Scientist: The binder covers a patch of helix and loop, rich in arginine, on a bacterial RelE/ParE family toxin from a type II toxin-antitoxin system.

The target is: MIRSLRDKRIPGIRGGSAEKGFPPDLVQRAQRKLAQLDAATSLADLRVPPSNQLELLRGDRAGQHSIRINQQWRLCFVWKDGDAFEVEIVDYHRG

The starting design, a 90-residue minibinder, is: MKATLTIGKMIFVYDPETKELTKSGEEDKEYDVKVYAYILGNTVIFEIDLISKKDKKQVSDLDVTVNINKPGKVVKRKINGLDVSGVVTQ

A model of the two together, with the target as the first chain:
């Protein structure tokens, strides 16, 4: 379950709203990924579908996980005891 | 039963039971086309990413959904001038 947010755009995106700095064509897919994250009770739940490409992050984001929205955007979070914290939509272009 | 996505001259076939996606047909000259497929309830979802071969940047996104309880119903879309269709067949 999602317990906390780091990205102030997420409440609007969950409601289907276009948000500044986030591609409007991607809102529906992001809603789906957020719903999957909120419904998940274990990290194993997030490995399905495989398009999520669940990843434990390293470096500056060590201790976080991510699931893929598209080639550029990921949903990043801290996973603790069956819950997601500090949820953020991150632009991963080339980086 | 299978779900088929056609985009331009490319064909993607998803089997919801084996969860395998196969690709055939001719690659697009302008875009690298990435497709992911999965099933959620009775809906097969195709996530389509269009990456420009020229800039190597993501330029467009499209999701196509088809209902496994509506075989033969064709869903039609367009993305960046490419014709897109999805259908479930028994």
């Amino acid at each position: 379950m999602i317990r906390s947010l780091r990205d102030k755009r997420i409440p609007g995106i969950r409601g289907g709203s276009a948000e500044k700095g986030f591609p409007p064509d991607l809102v529906q897919r992001a809603q789906r990924k957020l719903a999957q994250l909120d419904a998940a009770t274990s990290l194993a739940d997030l490995r399905v579908p495989p398009s999520n490409q669940l990843e434990l992050l390293r470096g500056d984001r060590a201790g976080q996980h991510s699931i893929r929205i598209n080639q550029q955007w990921r949903l990043c979070f801290v996973w603790k005891d069956g819950d997601a914290f500090e949820v953020e939509i991150v632009d991963y272009h080339r980086g | 039963m299978k779900a088929t996505l056609t985009i331009g001259k490319m064909i993607f076939v998803y089997d919801p039971e084996t969860k395998e996606l196969t690709k055939s047909g001719e690659e697009d000259k302008e875009y690298d086309v990435k497709v992911y497929a999965y099933i959620l309830g009775n809906t097969v979802i195709f996530e389509i990413d269009l990456i420009s071969k020229k800039d190597k940047k993501q330029v467009s996104d499209l999701d196509v959904t088809v209902n496994i309880n509506k075989p033969g119903k064709v869903v039609k879309r367009k993305i960046n001038g490419l014709d897109v269709s999805g259908v479930v067949t028994q």

How do they meet?

Colleague: Every structure and outcome here comes from computation, and nothing is measured. Three binder strands lie across the patch. The binder's Glu47 forms salt bridges with target Arg32 and Lys33, its Asp49 with Arg29 and Arg68, and its Asp63 with Arg29 and Arg32. Nearby, binder Tyr36 and Tyr38 rest against target Ser51 and Pro49, respectively.

Scientist: Take the binder mutations glutamate 47 to tyrosine, leucine 62 to asparagine and aspartate 63 to phenylalanine. Would that mutant bind weaker or stronger than the start?

Colleague: Much weaker, the prediction says, with no reliable placement on the target. Neutral rings replace two acids, which probably leaves the target's Arg29, Arg32 and Lys33 short of charge partners.

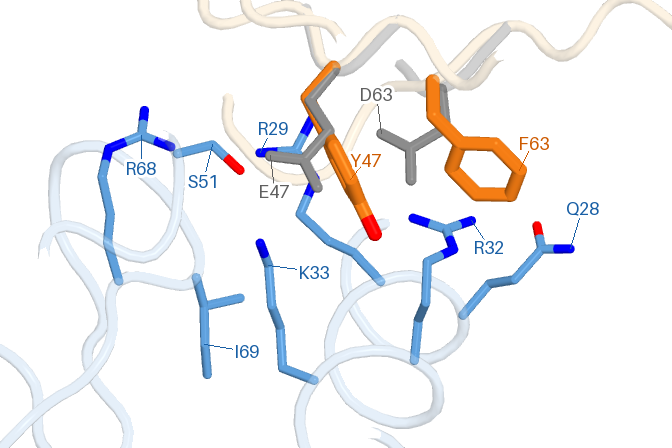
Glutamate 47 to tyrosine and aspartate 63 to phenylalanine, overlaid on the earlier pose near target Arg29, Arg32 and Lys33, with old side chains gray, new ones orange and target residues blue. Throughout, dashed lines are the polar contacts of just the one model drawn; the text counts only contacts that most of the models share.

Scientist: Would tyrosine 36 to alanine, tyrosine 38 to phenylalanine and glutamate 47 to glutamine tighten or loosen the grip?

Colleague: Loosen it greatly, by prediction, leaving the pose uncertain. Alanine lacks the ring that lay against target Ser51 and Arg68, and glutamine has glutamate's shape without its charge. Either could matter.

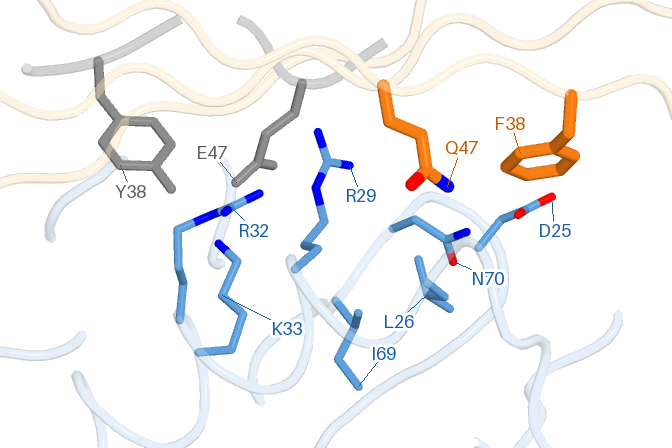
Glutamate 47 to glutamine and tyrosine 38 to phenylalanine, with target Arg29, Arg32 and Lys33.

Scientist: Does binding rise with tyrosine 38 to tryptophan, aspartate 49 to alanine and aspartate 63 to glutamate?

Colleague: No, predicted binding falls. The binder shifts, with its tryptophan reaching target Gln36 and its Glu63 retaining the salt bridges. But Ala49 gives up the aspartate's links to target Arg29, Arg68, Asn70 and Gln71, a plausible cause.

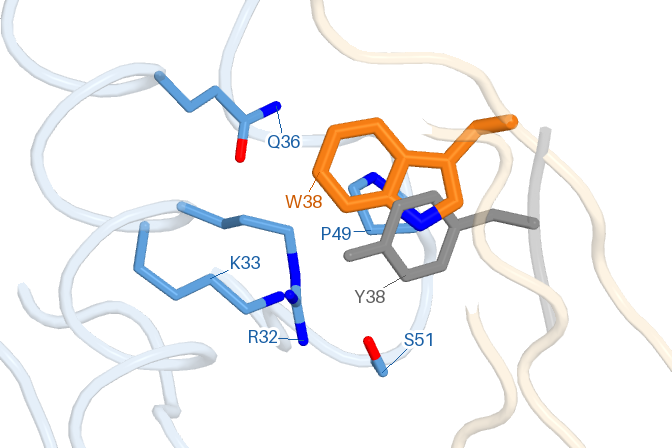
Tyrosine 38 to tryptophan, with target Gln36 and Pro49.

Scientist: Do tyrosine 36 to leucine, isoleucine 45 to asparagine, isoleucine 51 to serine and aspartate 61 to asparagine make the association less stable?

Colleague: Yes, it is modelled as less stable. Binder Asn61 adds hydrogen bonds to target Asp25, but the other replacements pull back from target Gln53, Arg68, Arg32 and Gln71. The lost packing seems to outweigh the gain.

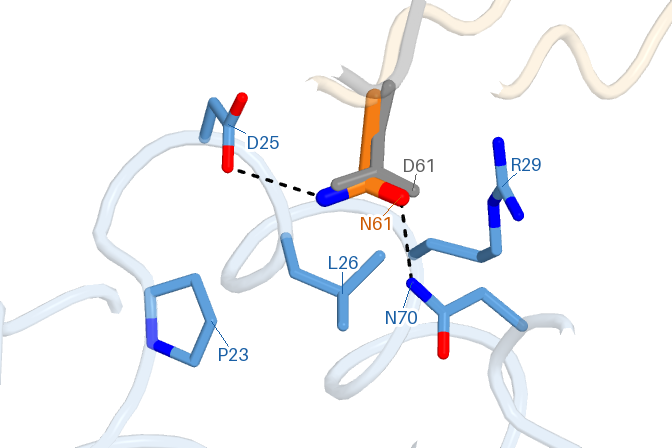
Aspartate 61 to asparagine, with target Asp25, Leu26 and Asn70.

Scientist: With tyrosine 36 to phenylalanine, lysine 57 to tyrosine and aspartate 61 to serine, is binding weaker or stronger?

Colleague: Much stronger, by prediction, so this becomes the best design so far. Binder Phe36 gives up a hydrogen bond to target Gln53 but adds packing against Pro50, a good partner for a nonpolar ring. Where the lysine only grazed target Arg94, binder Tyr57 lies against His93, with a backbone hydrogen bond. Binder Ser61 preserves the hydrogen bond to target Asn70. The added ring contacts may explain the gain, though no mutation is tested alone.

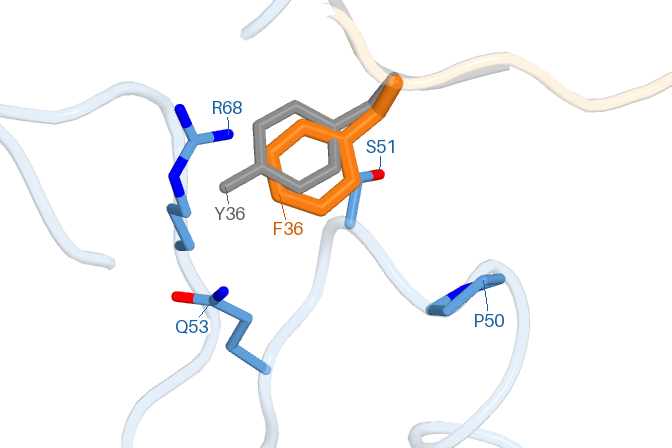
Tyrosine 36 to phenylalanine, with target Pro50, Ser51, Gln53 and Arg68.

Scientist: Building on that, would lysine 34 to glutamate, glutamate 47 to lysine, tyrosine 57 to histidine and aspartate 63 to asparagine tighten or loosen the hold?

Colleague: It is expected to loosen sharply, and no convincing pose emerges. Binder Lys47 would bring positive charge toward target Arg32 and Lys33, while Asn63 would remove a neighboring negative charge.

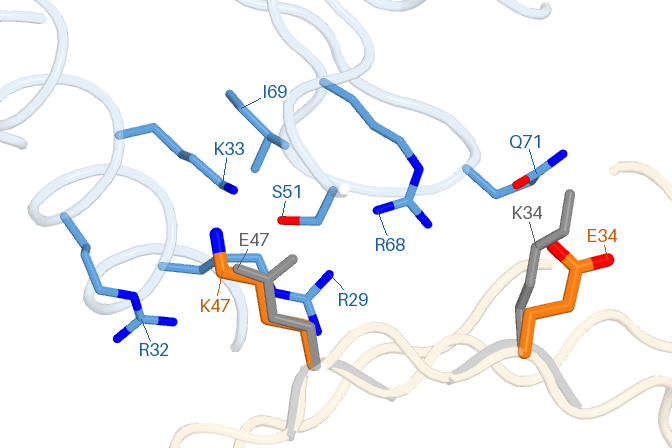
Glutamate 47 to lysine and lysine 34 to glutamate, overlaid on the earlier pose near target Arg32, Lys33 and Gln71.

Scientist: Does binding rise after phenylalanine 36 to glutamine, isoleucine 45 to lysine and aspartate 63 to asparagine?

Colleague: No, computed binding drops steeply, without a dependable pose. Target Arg32 would lose an acidic partner and face a lysine where isoleucine packed, and target Pro50 would lose its ring contact.

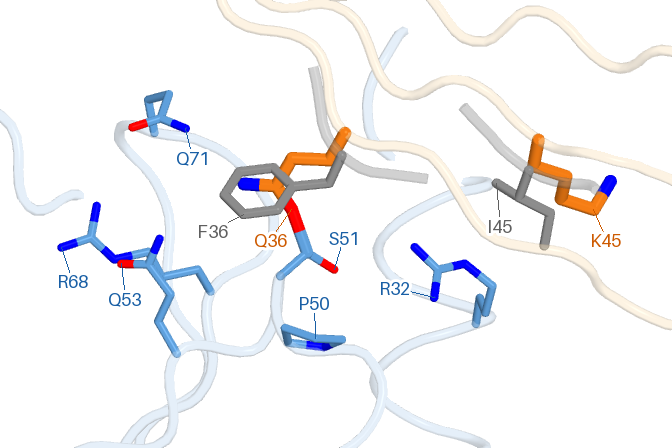
Phenylalanine 36 to glutamine and isoleucine 45 to lysine, with target Arg32, Pro50 and Ser51.

Scientist: Do glutamate 47 to aspartate, valine 59 to isoleucine, leucine 62 to valine and aspartate 63 to glutamate destabilize the complex?

Colleague: Yes, it is predicted to be far less stable, despite unchanged charge. The shorter binder Asp47 pairs with target Arg29 and Arg32 but misses Lys33, Ser51 and Arg68. The longer binder Glu63 loses target Arg29. Reach apparently matters too.

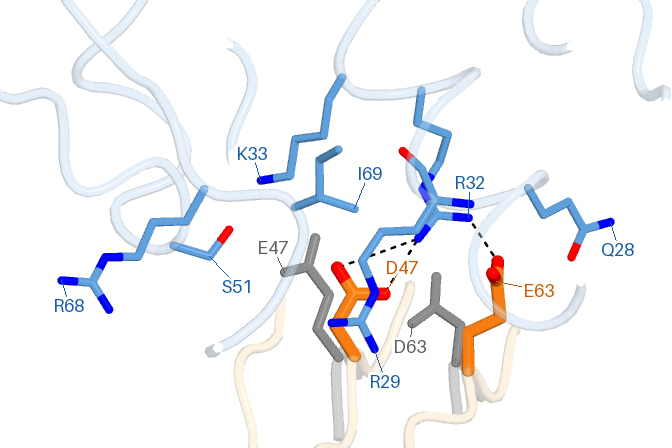
Glutamate 47 to aspartate and aspartate 63 to glutamate, with target Arg29, Arg32 and Lys33.

Scientist: Would lysine 34 to serine, aspartate 49 to glutamate, tyrosine 57 to histidine and aspartate 63 to serine bind weaker or stronger than the best design so far?

Colleague: Far weaker, most likely, and the model cannot place it confidently. Serine cannot replace the salt bridges to target Arg29 and Arg32, and binder Glu49 may be too long for the aspartate's spot beside target Asn70 and Gln71.

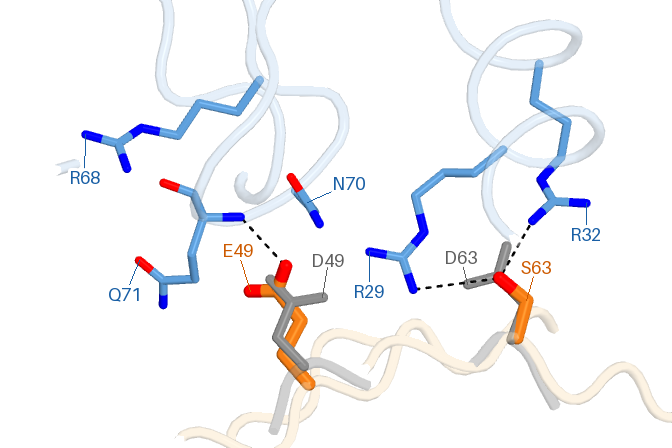
Aspartate 49 to glutamate and aspartate 63 to serine, with target Arg29, Arg32, Asn70 and Gln71.

Scientist: Would proline 16 to leucine, leucine 50 to phenylalanine, lysine 54 to serine and threonine 65 to isoleucine tighten or loosen the grip?

Colleague: Tighten it, in the prediction, and this mutant becomes the best design so far. The contacts don't explain why. None of these positions held the target before, and now only binder Ile65 brushes target Arg32. Elsewhere, binder Lys34 settles against target Gln71, while the binder's Phe36, Glu47 and Asp49 let go of target Arg68.

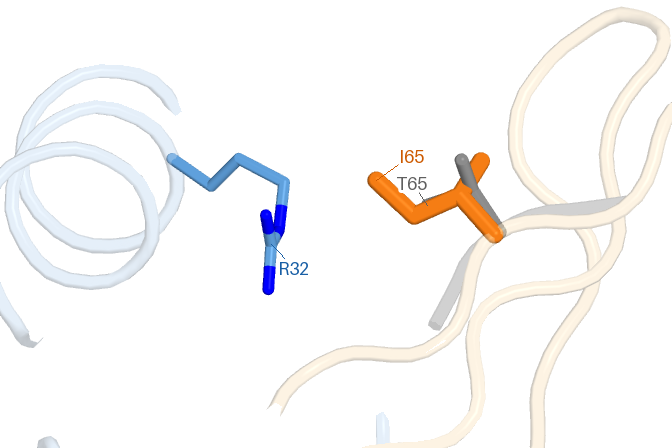
Threonine 65 to isoleucine, with target Arg32.

Scientist: From there, does binding rise with phenylalanine 36 to glutamine, glutamate 47 to aspartate and aspartate 49 to glutamate?

Colleague: No, predicted binding falls a long way, and the pose is unresolved. Trading the acids' lengths may misalign them with target Arg29, Arg32 and Lys33, while glutamine removes the ring beside target Pro50.

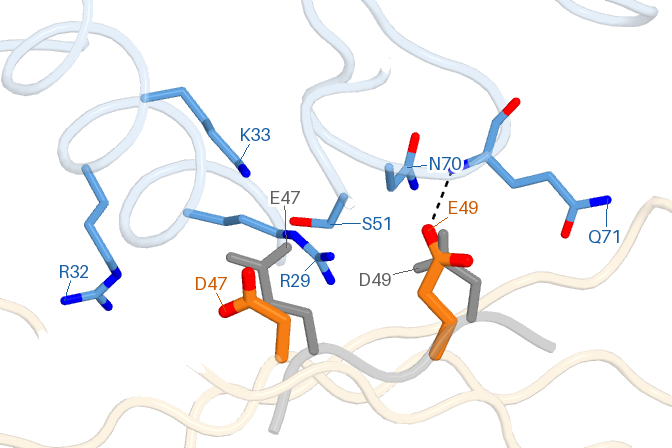
Aspartate 49 to glutamate and glutamate 47 to aspartate, with target Arg29, Arg32 and Lys33.

Scientist: Is the association less stable with phenylalanine 36 to leucine, leucine 40 to tryptophan, aspartate 49 to glutamine and tyrosine 57 to leucine?

Colleague: Yes, much less stable as modelled. Binder Gln49 loses the salt bridge to target Arg29, and binder Trp40 trades target Arg32 for Gln36. The new leucines miss target Pro50, Gln53 and His93, suggesting that greasiness cannot substitute for a ring's reach.

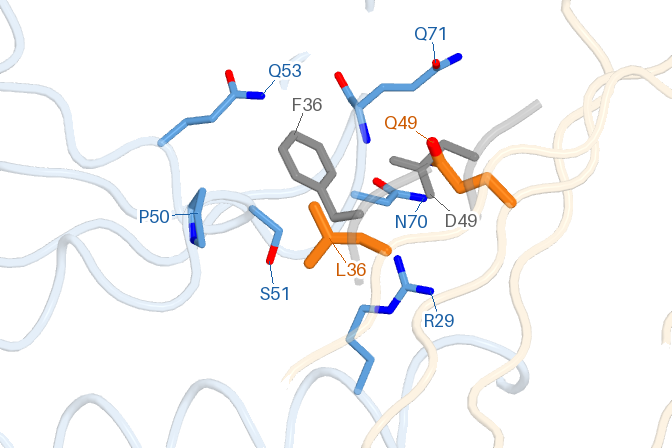
Aspartate 49 to glutamine and phenylalanine 36 to leucine, with target Arg29, Pro50, Ser51 and Gln53.

Scientist: Do tyrosine 38 to arginine, tyrosine 57 to aspartate and isoleucine 65 to valine make it weaker or stronger?

Colleague: Much weaker, by prediction. Binder Tyr38 hydrogen-bonds to target Arg32 in the best design so far, and arginine puts a like charge there, presumably repelling it. Binder Asp57 only skims target His93, and binder Val65 makes no lasting contact.

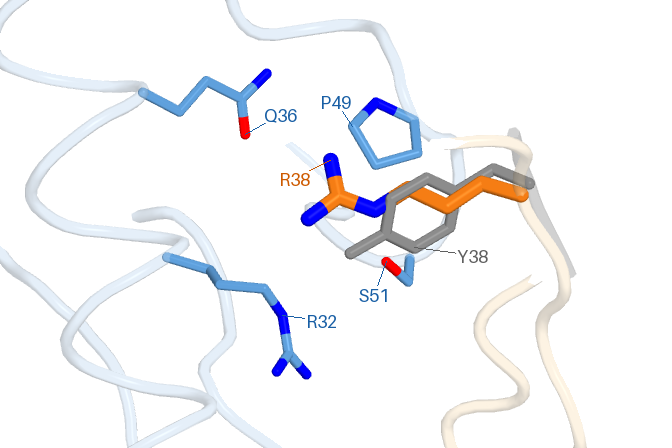
Tyrosine 38 to arginine, with target Arg32 and Pro49.

Scientist: Would lysine 34 to glutamate, isoleucine 45 to asparagine, glutamate 47 to glutamine and leucine 62 to alanine tighten or loosen the hold?

Colleague: Loosen it considerably, the model says. Binder Glu34 leaves target Gln71, binder Asn45 leaves target Arg32, and binder Gln47 forms no salt bridges. Binder Ala62 still hydrogen-bonds to target Arg29, since that bond uses the backbone.

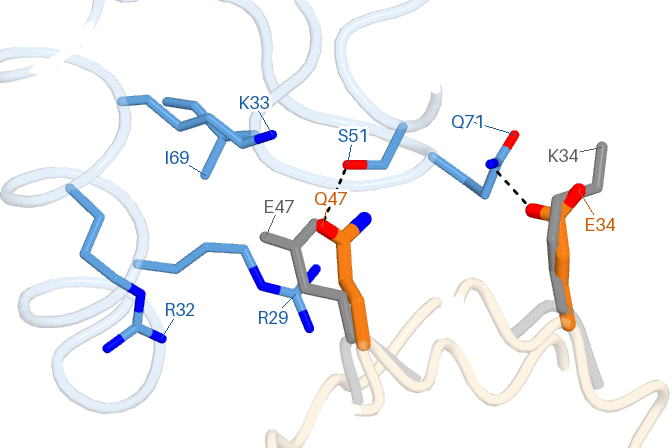
Glutamate 47 to glutamine and lysine 34 to glutamate, with target Arg32, Lys33 and Gln71.

Scientist: Does binding rise after glutamate 47 to histidine, isoleucine 48 to tryptophan and aspartate 63 to glutamate?

Colleague: No, it is predicted to fall sharply, with no trustworthy pose. Histidine offers target Arg32 and Lys33 no negative charge, and bulky tryptophan might disturb the strand whose backbone bonds to target Arg29.

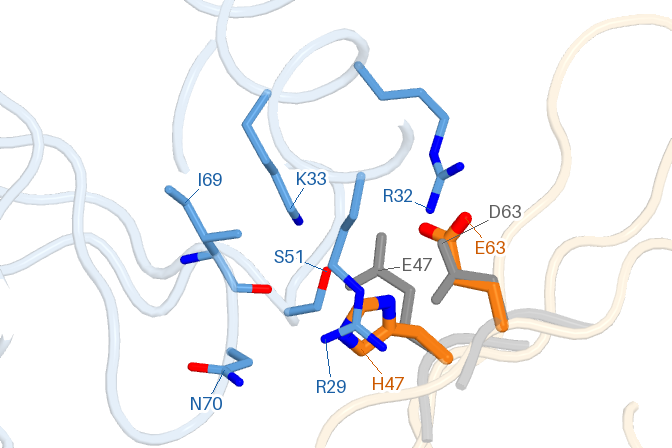
Glutamate 47 to histidine and aspartate 63 to glutamate, overlaid on the earlier pose near target Arg29, Arg32 and Lys33.

Scientist: Do tyrosine 38 to phenylalanine, glutamate 47 to leucine, isoleucine 48 to glutamate and isoleucine 51 to phenylalanine make the complex less stable?

Colleague: Yes, far less stable by computation, and its arrangement is unclear. Target Arg32 would lose both a hydroxyl and an acid. The new glutamate probably cannot compensate, because adjacent side chains on a strand point opposite ways.

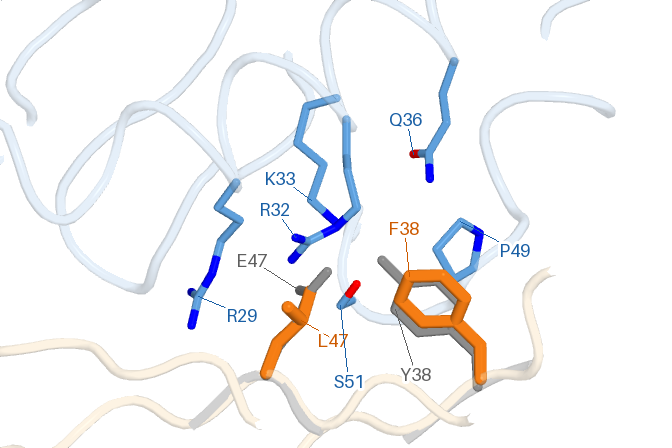
Glutamate 47 to leucine and tyrosine 38 to phenylalanine, overlaid on the earlier pose near target Arg32, Lys33 and Pro49.

Scientist: Would glutamate 47 to glutamine, isoleucine 48 to methionine, tyrosine 57 to phenylalanine and leucine 62 to histidine bind weaker or stronger?

Colleague: Far weaker, in the prediction, although much survives. The backbone bonds to target Arg29 persist, binder Phe57 still meets target His93, and binder Gln47 still hydrogen-bonds to target Ser51. The missing salt bridges to target Arg32 and Lys33 are the likeliest cause.

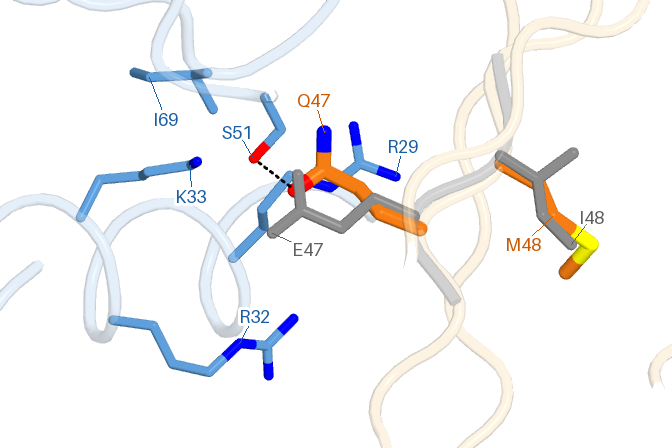
Glutamate 47 to glutamine and isoleucine 48 to methionine, with target Arg29, Arg32, Lys33 and Ser51.

Scientist: Would glutamate 47 to lysine, isoleucine 48 to leucine, tyrosine 57 to glutamine and glutamine 58 to asparagine tighten or loosen the grip?

Colleague: Loosen it greatly, as modelled. The binder takes a different pose, with its Lys47 near target Arg32, where repulsion is likely. Its Leu48 and Gln57 no longer hold target Arg29 and His93.

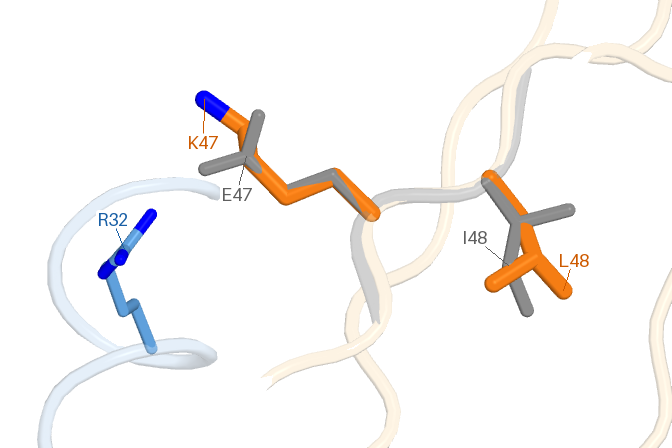
Glutamate 47 to lysine and isoleucine 48 to leucine near target Arg32, with the old binder overlaid on the new pose.

Scientist: Which design comes out best overall?

Colleague: The one combining tyrosine 36 to phenylalanine, lysine 57 to tyrosine and aspartate 61 to serine with proline 16 to leucine, leucine 50 to phenylalanine, lysine 54 to serine and threonine 65 to isoleucine. It is predicted to bind far better than the start, with a confidently modelled interface.

Its sequence is: MKATLTIGKMIFVYDLETKELTKSGEEDKEYDVKVFAYILGNTVIFEIDFISKSDKYQVSSLDVIVNINKPGKVVKRKINGLDVSGVVTQ

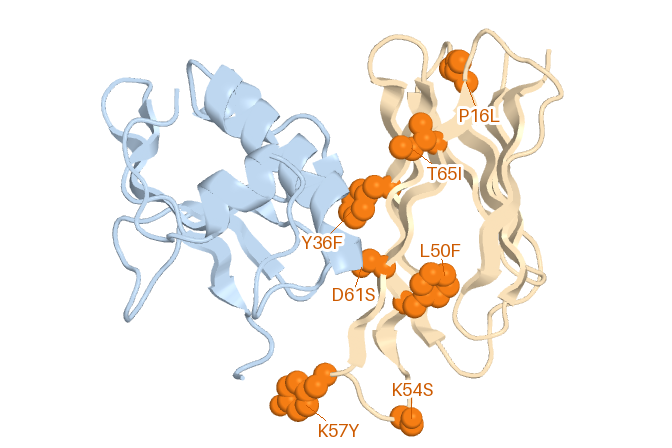
The final complex, with the target pale blue, the binder pale orange and side chains changed from the start as orange spheres.

Scientist: So what does this target want from a binder?

Colleague: The predictions favor acids of particular lengths facing the target's Arg29, Arg32 and Lys33: glutamate at binder position 47 and aspartate at 49 and 63. Every mutant altering one fares worse, though always alongside other mutations.

Around those acids they favor binder rings: Phe36 against target Pro50 and Ser51, Tyr38 against Pro49 and Arg32, and Tyr57 against His93. The binder's nonpolar Leu40 and Ile45 pack against target Arg32, its Ile51 against Gln71, and its small, polar Ser61 bonds to Asn70. Binder positions 48 and 62 meet target Arg29 through their backbones.

The predictions argue against neutralizing or resizing the acids, replacing the rings with nonaromatic side chains, and placing positive charge near target Arg32.